# Mutations at the interface of an antibody Fv designed against ThiS

The target is ThiS, a small bacterial sulfur carrier protein involved in thiamine biosynthesis. The site spans a short helix, neighbouring strands and loops, and the C-terminal tail.

Target sequence: MKLTVKLIGPLIYEGGFSEKALTLPGPMTAGELSAYVKIDKKRPTIITRNGKAVAAGDQLKDGDRVVISHIYSGG

Starting Fv: VH: EVQLVQSGAEVKKPGASVKVSCKASGYTFTYYSMHWVRQAPGQGLEWIGGIGLRNGYIVYRRKFQGRVTMTADTSTSTVYMELSSLRSEDTAVYYCARYDIRITLDVWGQGTLVTVSS VL: DVQVTQSPSSLSASVGDRVTITCRSSQSLSFVDIPNFASWYLHKPGKAPQLLIYEASKRASGVPDRFSGSGSGTDFTLTISSLQPEDFATYYCMQEFDTPWTFGQGTKVEIK

Predicted complex (target, then binder):
Amino acid sequence: MKLTVKLIGPLIYEGGFSEKALTLPGPMTAGELSAYVKIDKKRPTIITRNGKAVAAGDQLKDGDRVVISHIYSGG
Amino acid sequence: EVQLVQSGAEVKKPGASVKVSCKASGYTFTYYSMHWVRQAPGQGLEWIGGIGLRNGYIVYRRKFQGRVTMTADTSTSTVYMELSSLRSEDTAVYYCARYDIRITLDVWGQGTLVTVSS
Amino acid sequence: DVQVTQSPSSLSASVGDRVTITCRSSQSLSFVDIPNFASWYLHKPGKAPQLLIYEASKRASGVPDRFSGSGSGTDFTLTISSLQPEDFATYYCMQEFDTPWTFGQGTKVEIK
């Protein structure tokens, strides 16, 4: 499964990239992708799929553009 | 207490290099990124680049690409910034600043004056 | 690159005045309506910059409550409700949405 992933702001230093095309070993949810790209699973984040916010359990599809940003509590 | 302590002032000639150190204490060094910001006389703050201390990921501002090198020594909790091919326009106070992803640039070093003159 | 522009570049004020400084970015600094990527700093000659406000409106630890931040999207404001003698300084906004991280040109607040 091929996706484009973009990290917003300071997450680039956690993930080690700004924007990247990935070939994944198989199907993934948004939360699994976040862990796959080495974002700490305890860190609050917002994830969008093709511009729309998604939950960690939501399934990703081939060709998706995924954007991940950190959030602070209450955000 | 969280602190960033920088190396002392430097006087350099054009064409030389300078290496500024930034020693961190009071927190877990590898959980943060370290950034360098400078202020030339009469100018505002300018971001130079940053280094992620867990994985060594580095971003430099384009205008410094090729002249700046950022490194870290986790055993001494120290970050270094080296600027080569110095010009008079590089005269500035250079700051290191810790980036806490939950906040922003929350702790700053005291600054290092680098003077480039003939 | 994301550009940020402050207004005014300088101002003169008296102790006790209300001061308002604005920052405008060339693109939105809000992600899913959260303004995570705007911050404000105070800087005095010979001192390190000091964080005042992060996430557009949150005060950093130890920052007096006369400092407040607001805004979202492209327009952000720092307000000092009653200027004190120690507040005469240069103020910078910064964006951290995308690299290179950029500061506004600064606003110098001078005694009248």
């Amino acid at each position: 499964m091929k996706l484009t992933v973009k990290l917003i702001g300071p997450l680039i230093y956690e993930g080690g990239f700004s924007e990247k095309a990935l070939t994944l070993p198989g199907p993934m949810t948004a939360g699994e992708l976040s862990a796959y790209v080495k974002i700490d699973k305890k860190r609050p984040t917002i994830i969008t799929r093709n511009g729309k916010a998604v939950a960690a359990g939501d399934q990703l599809k081939d060709g998706d553009r995924v954007v991940i940003s950190h959030i602070y509590s209450g955000g | 207490e969280v602190q960033l302590v920088q190396s002392g002032a430097e006087v350099k000639k054009p064409g030389a290099s300078v290496k500024v150190s930034c020693k961190a204490s009071g927190y877990t060094f590898t959980y943060y990124s370290m950034h360098w910001v400078r202020q030339a006389p009469g100018q505002g703050l300018e971001w130079i680049g940053g280094i992620g201390l867990r994985n060594g990921y580095i971003v430099y501002r384009r205008k410094f690409q090729g002249r700046v090198t950022m490194t870290a020594d986790t055993s001494t909790s120290t970050v270094y910034m080296e600027l080569s091919s110095l010009r008079s326009e590089d005269t500035a106070v250079y700051y290191c600043a810790r980036y806490d992803i939950r906040i922003t640039l929350d702790v700053w070093g005291q600054g290092t004056l680098v003077t480039v003159s003939s | 690159d994301v550009q940020v522009t402050q207004s005014p570049s300088s101002l003169s004020a008296s102790v006790g005045d209300r001061v308002t400084i604005t920052c405008r970015s060339s693109q939105s600094l809000s992600f899913v309506d959260i303004p995570n990527f705007a911050s404000w700093y105070l800087h005095k000659p010979g001192k390190a910059p000091q964080l005042l406000i992060y996430e557009a409106s949150k005060r950093a630890s130890g920052v007096p409550d006369r400092f407040s931040g607001s805004g979202s999207g492209t327009d952000f404001t720092l307000t000092i409700s009653s200027l004190q003698p120690e507040d005469f300084a240069t103020y910078y906004c910064m964006q951290e949405f995308d690299t290179p991280w950029t500061f506004g040109q600064g606003t110098k607040v001078e005694i009248k």

All structures and changes in binding described here come from computation, not experiment. Numbering is sequential along each chain. Binder residues carry the prefix VH or VL, and unprefixed residues belong to ThiS. Each mutant is built on and compared with the parent, the best design so far.

In the starting model, VH CDR-H1 and CDR-H2 gather around Y13 on the target helix, while CDR-H3 reaches from P10 to Y72 in the tail. VL CDR-L1 covers the strands around I8 and I46.

## 1. VL K58->R

VL K58->R, in CDR-L2, is predicted to improve binding, and the mutant becomes the parent. The lysine only grazes Y72, whereas the arginine hydrogen bonds to the S73 backbone. Its broad guanidinium group probably reaches the tail's backbone more easily. Elsewhere, VH R54 gains a hydrogen bond to the E14 backbone, which may also contribute.

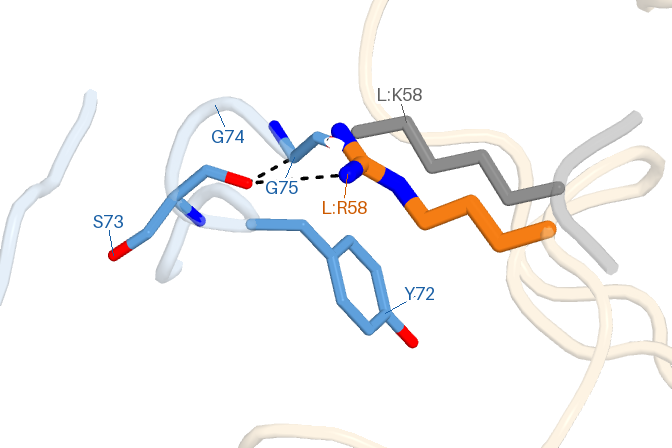
VL K58->R beside target Y72 to G75, with the old side chain gray, the new one orange and target residues blue. Throughout, dashed lines are the polar contacts of just the one model drawn; a bond that most other predictions lack is treated as absent in the text.

## 2. VL V32->S

Predicted affinity falls sharply with VL V32->S in CDR-L1, so the parent is retained. Valine rests against the strand residue I46, while the smaller, polar serine only brushes I46 and T48. A hydrophobic contact is weakened, but that alone does not explain so large a drop.

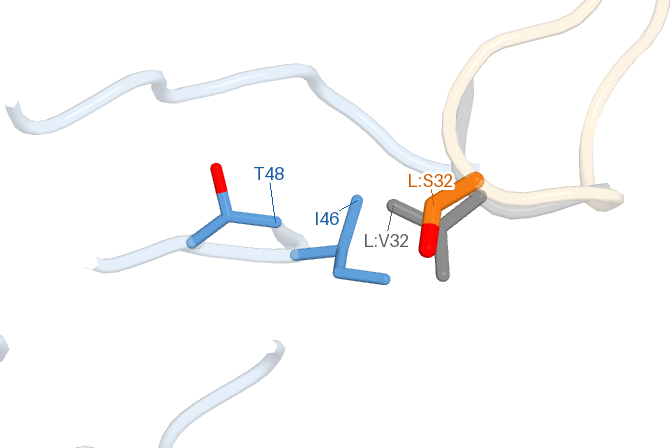
VL V32->S beside target I46 and T48.

## 3. VH I101->H

The CDR-H3 mutant VH I101->H is predicted to bind far worse and is set aside. Isoleucine nestles among P10, L11, R43 and H70, and its backbone hydrogen bonds to H70. The mutant cannot be placed reliably on the target, so its contacts are unknown. A flat, polar ring may fit poorly where a branched aliphatic side chain sits.

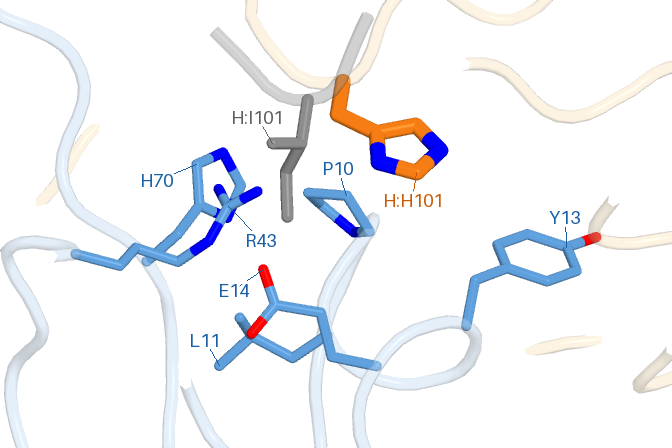
VH I101->H among target residues including P10, L11, R43 and H70.

## 4. VH Y99->F

VH Y99->F, also in CDR-H3, is expected to help and is carried forward. Both rings lie against P10, and the mutant adds a hydrogen bond between VL E96 and Y72. Removing the hydroxyl may suit the nonpolar proline surface and let nearby side chains settle differently.

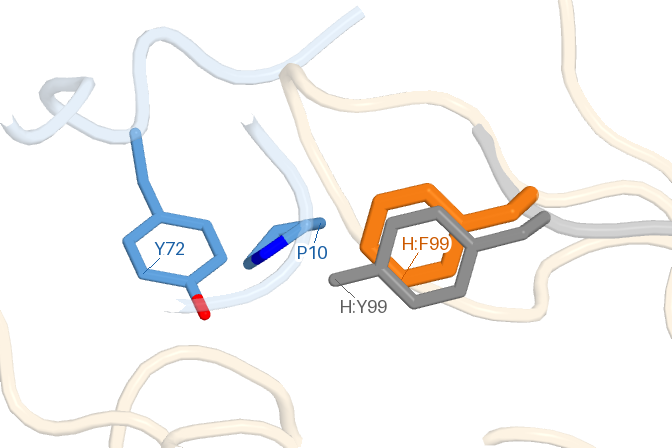
VH Y99->F with target P10 and Y72.

## 5. VL V32->S

On the parent that now carries VH F99, VL V32->S leaves predicted affinity about the same and is not adopted. The I46 contact disappears and serine finds no lasting partner, while VL Y54 gains packing against Y72. That gain might compensate, but the contacts do not clearly explain the contrast with mutant 2. The value of this valine is therefore uncertain and may depend on its background.

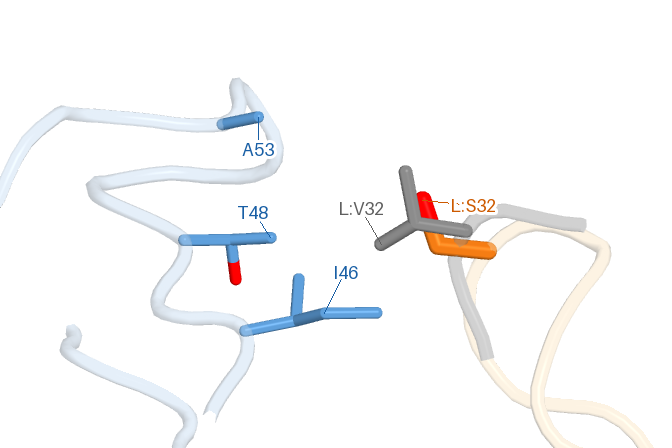
VL V32->S with target I46, T48 and A53.

## 6. VL F31->N

VL F31->N, in CDR-L1, is predicted to impair binding, and the parent stands. Phenylalanine covers a largely nonpolar strand surface formed by I8, I46, T48, V67 and S69. Asparagine makes no consistent contact, and neighbouring VL V32 also loses I46. VL Y54 picks up Y72, but this apparently cannot make up for uncovering the strands.

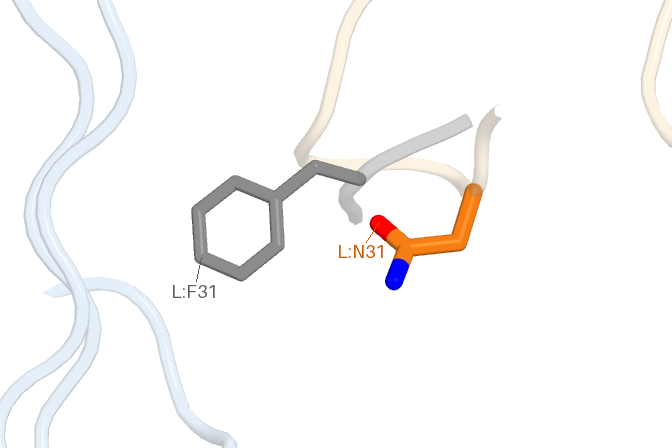
VL F31->N, with the old binder laid onto the new pose and no target residue near enough to draw.

## 7. VH G52->N

The CDR-H2 mutant VH G52->N ranks far lower and is dropped. Glycine scarcely meets Y13, whereas asparagine presses against it and hydrogen bonds to its backbone. VL D98 also gains a salt bridge with K6 and a hydrogen bond to S18, and VL T99 reaches I12. However, packing is lost between VH S33 and Y13, VH Y57 and F17, and VH I101 and L11. The added side chain probably shifts the helix from its seat, at a cost the new contacts do not repay.

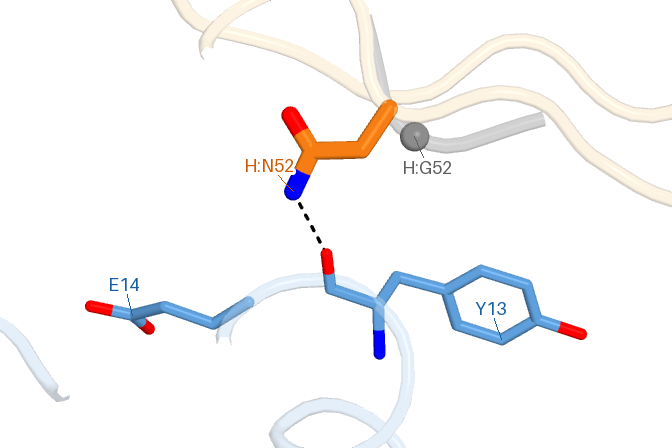
VH G52->N beside target Y13 and E14.

## 8. VH V59->G

VH V59->G, in CDR-H2, is expected to hurt, so valine stays. Side-chain packing against Y13 gives way to a hydrogen bond from the glycine backbone. VL E96 gains contact with P10 and VL D98 forms a salt bridge with K6, but VH Y57 loses F17 and VL W101 loses P10. Valine seems to provide a nonpolar wall that helps position the helix.

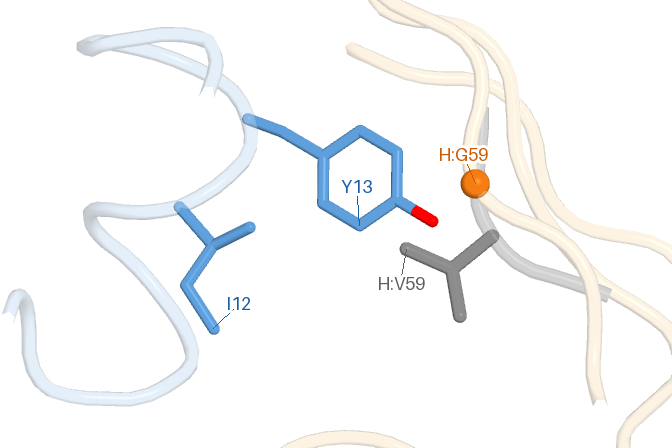
VH V59->G beside target I12 and Y13.

## 9. VL P35->M

Predicted binding is essentially unchanged by VL P35->M in CDR-L1, and the parent is kept. Proline contacts Y72, while the longer methionine extends across H70, I71 and Y72. The hydrogen bond from VL E96 to Y72 is lost, possibly cancelling the benefit of broader packing.

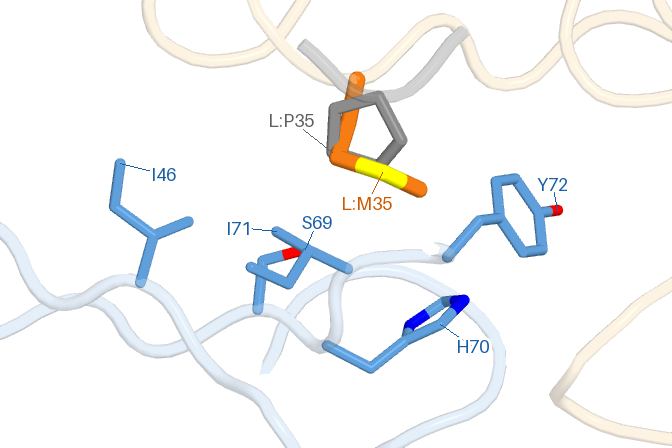
VL P35->M with target I46 and S69 to Y72.

## 10. VL E96->D

VL E96->D, in CDR-L3, ranks about level with the parent and is not retained. Glutamate packs against Y72 and hydrogen bonds to it, whereas the shorter aspartate only skims G9 and P10. Meanwhile, the VH G50 backbone gains a hydrogen bond to Y13, and VL W101 meets G9. Either these compensate or the bond to Y72 contributes little.

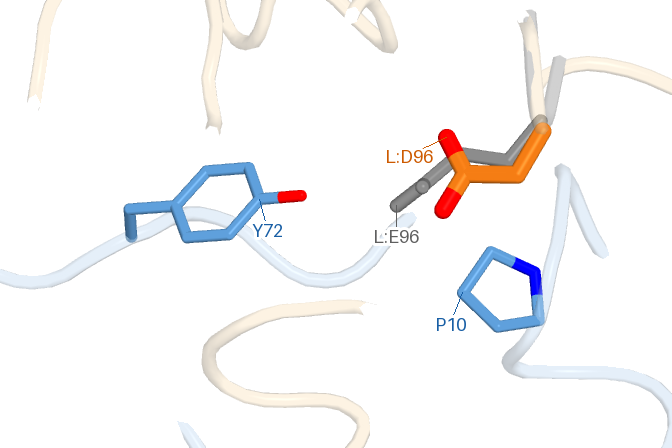
VL E96->D with target P10 and Y72.

## 11. VH R102->Q

VH R102->Q, in CDR-H3, is expected to make little difference, and arginine remains. Arginine lies along G74 and G75, with a hydrogen bond between its backbone and that of G74. Glutamine instead bonds to S73 and to the backbone of I71 and S73. The VH G50 backbone also bonds to Y13, and VL Y54 meets Y72. The tail appears to accept alternative polar arrangements.

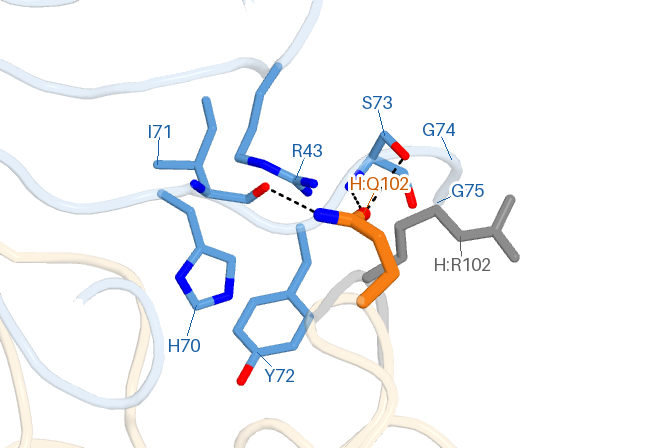
VH R102->Q with target R43 and H70 to G75.

## 12. VH S33->D

The CDR-H1 mutant VH S33->D is predicted to bind about as well as the parent, which it does not replace. Serine and aspartate both sit against Y13. The added charge appears tolerated but finds no new partner on the target.

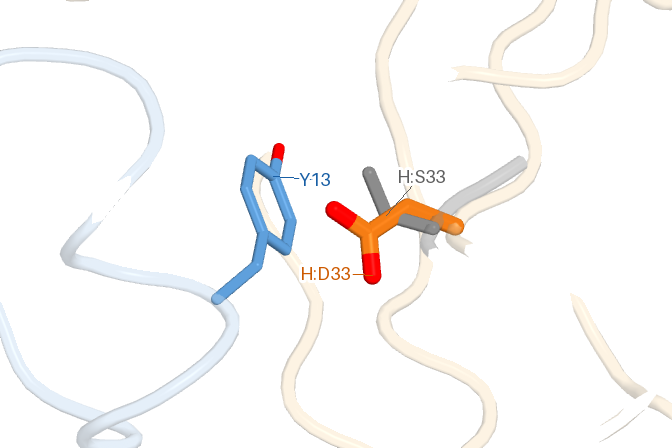
VH S33->D beside target Y13.

## 13. VL F31->D

With VL F31->D, predicted affinity falls steeply, and phenylalanine is kept. The ring that covers I8, I46, T48, V67 and S69 is removed, and no dependable model of the complex results. Aspartate probably shares asparagine's inability to cover this patch and adds the cost of placing a charge against it.

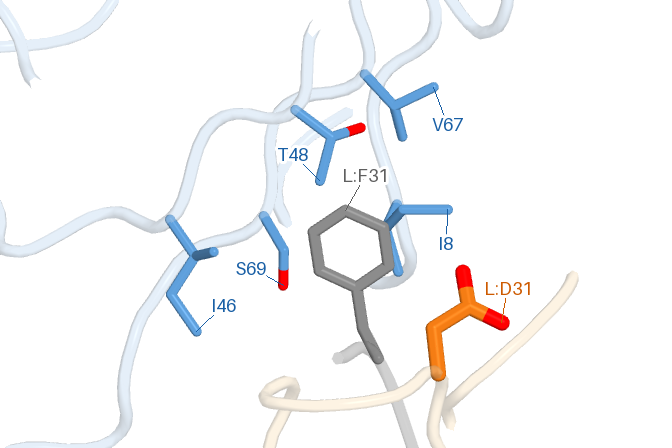
VL F31->D laid onto the parent's pose, with target I8, I46, T48, V67 and S69.

## 14. VH Y57->L

VH Y57->L, in CDR-H2, is predicted to impair binding severely and is discarded. Leucine preserves tyrosine's contacts with I12, Y13 and G16 but no longer reaches F17. The end of the helix and the following loop may need the length and flat face of an aromatic ring, although the visible change is modest for so large an effect.

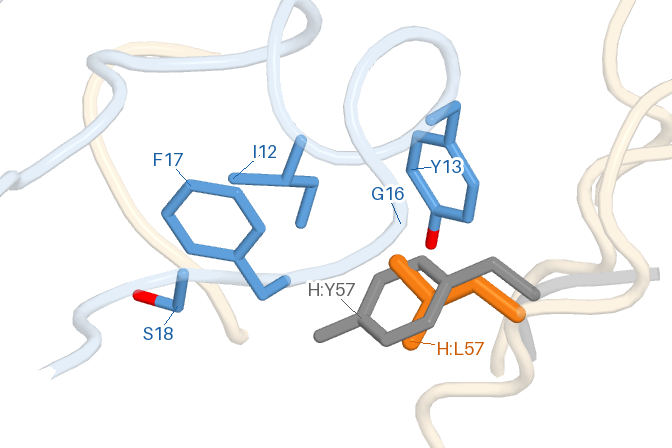
VH Y57->L with target I12, Y13, G16, F17 and S18.

## 15. VL P35->V

Predicted affinity rises with VL P35->V, and the mutation is kept. Valine contacts Y72 as proline does, and VL Y54 gains packing on the same residue. That gain also occurs in mutants that rank no higher, so the contacts do not fully explain the result. A compact side chain without proline's backbone constraint may let CDR-L1 settle more comfortably.

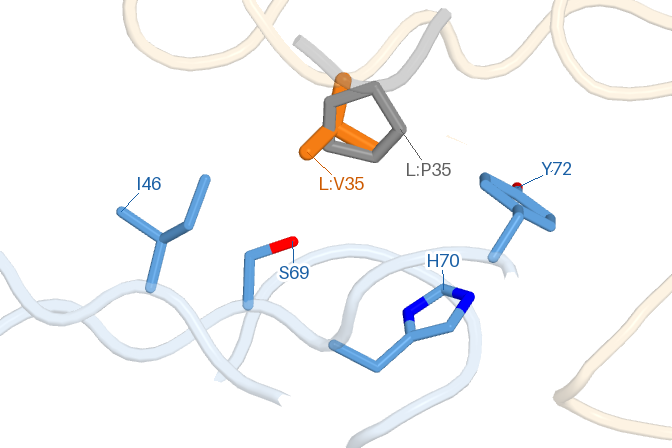
VL P35->V with target I46, S69, H70 and Y72.

## Final design and predicted preferences of the site

The best design combines VH Y99->F, VL P35->V and VL K58->R. It is predicted to bind far better than the starting Fv, and its interface is modelled with confidence.

Final Fv: VH: EVQLVQSGAEVKKPGASVKVSCKASGYTFTYYSMHWVRQAPGQGLEWIGGIGLRNGYIVYRRKFQGRVTMTADTSTSTVYMELSSLRSEDTAVYYCARFDIRITLDVWGQGTLVTVSS VL: DVQVTQSPSSLSASVGDRVTITCRSSQSLSFVDIVNFASWYLHKPGKAPQLLIYEASRRASGVPDRFSGSGSGTDFTLTISSLQPEDFATYYCMQEFDTPWTFGQGTKVEIK

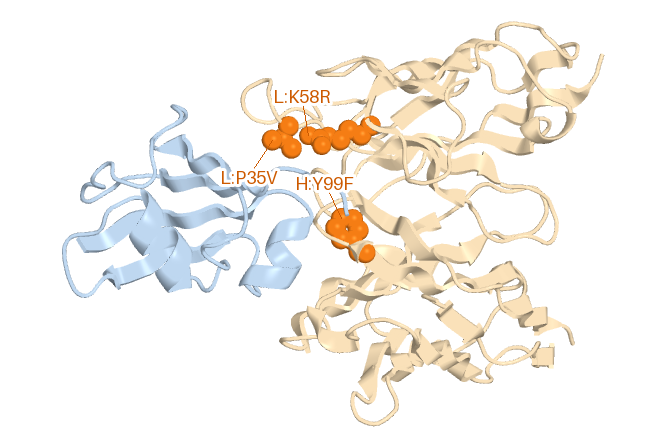
The final complex, with ThiS pale blue, the Fv pale orange and side chains that differ from the start as orange spheres.

The predictions favor an interface carried by well-fitted nonpolar and aromatic side chains. These are an aromatic ring at VL 31 over the strands, a branched aliphatic residue at VH 101 between P10 and H70, and tyrosine at VH 57 reaching F17. Around the helix, they prefer phenylalanine to tyrosine at VH 99, with valine at VH 59 and glycine at VH 52. Along the tail, they favor valine at VL 35 and arginine at VL 58, which bonds to the Y72 backbone in the final model.

VH 33, VH 102 and VL 96 tolerate the polar replacements tried, while valine remains the safer choice at VL 32. The models argue against small polar or charged residues at VL 31, histidine at VH 101, trimming VH 57 or VH 59, and adding bulk at VH 52. Extra hydrogen bonds and salt bridges are not expected to help when they come at the expense of packing around the helix.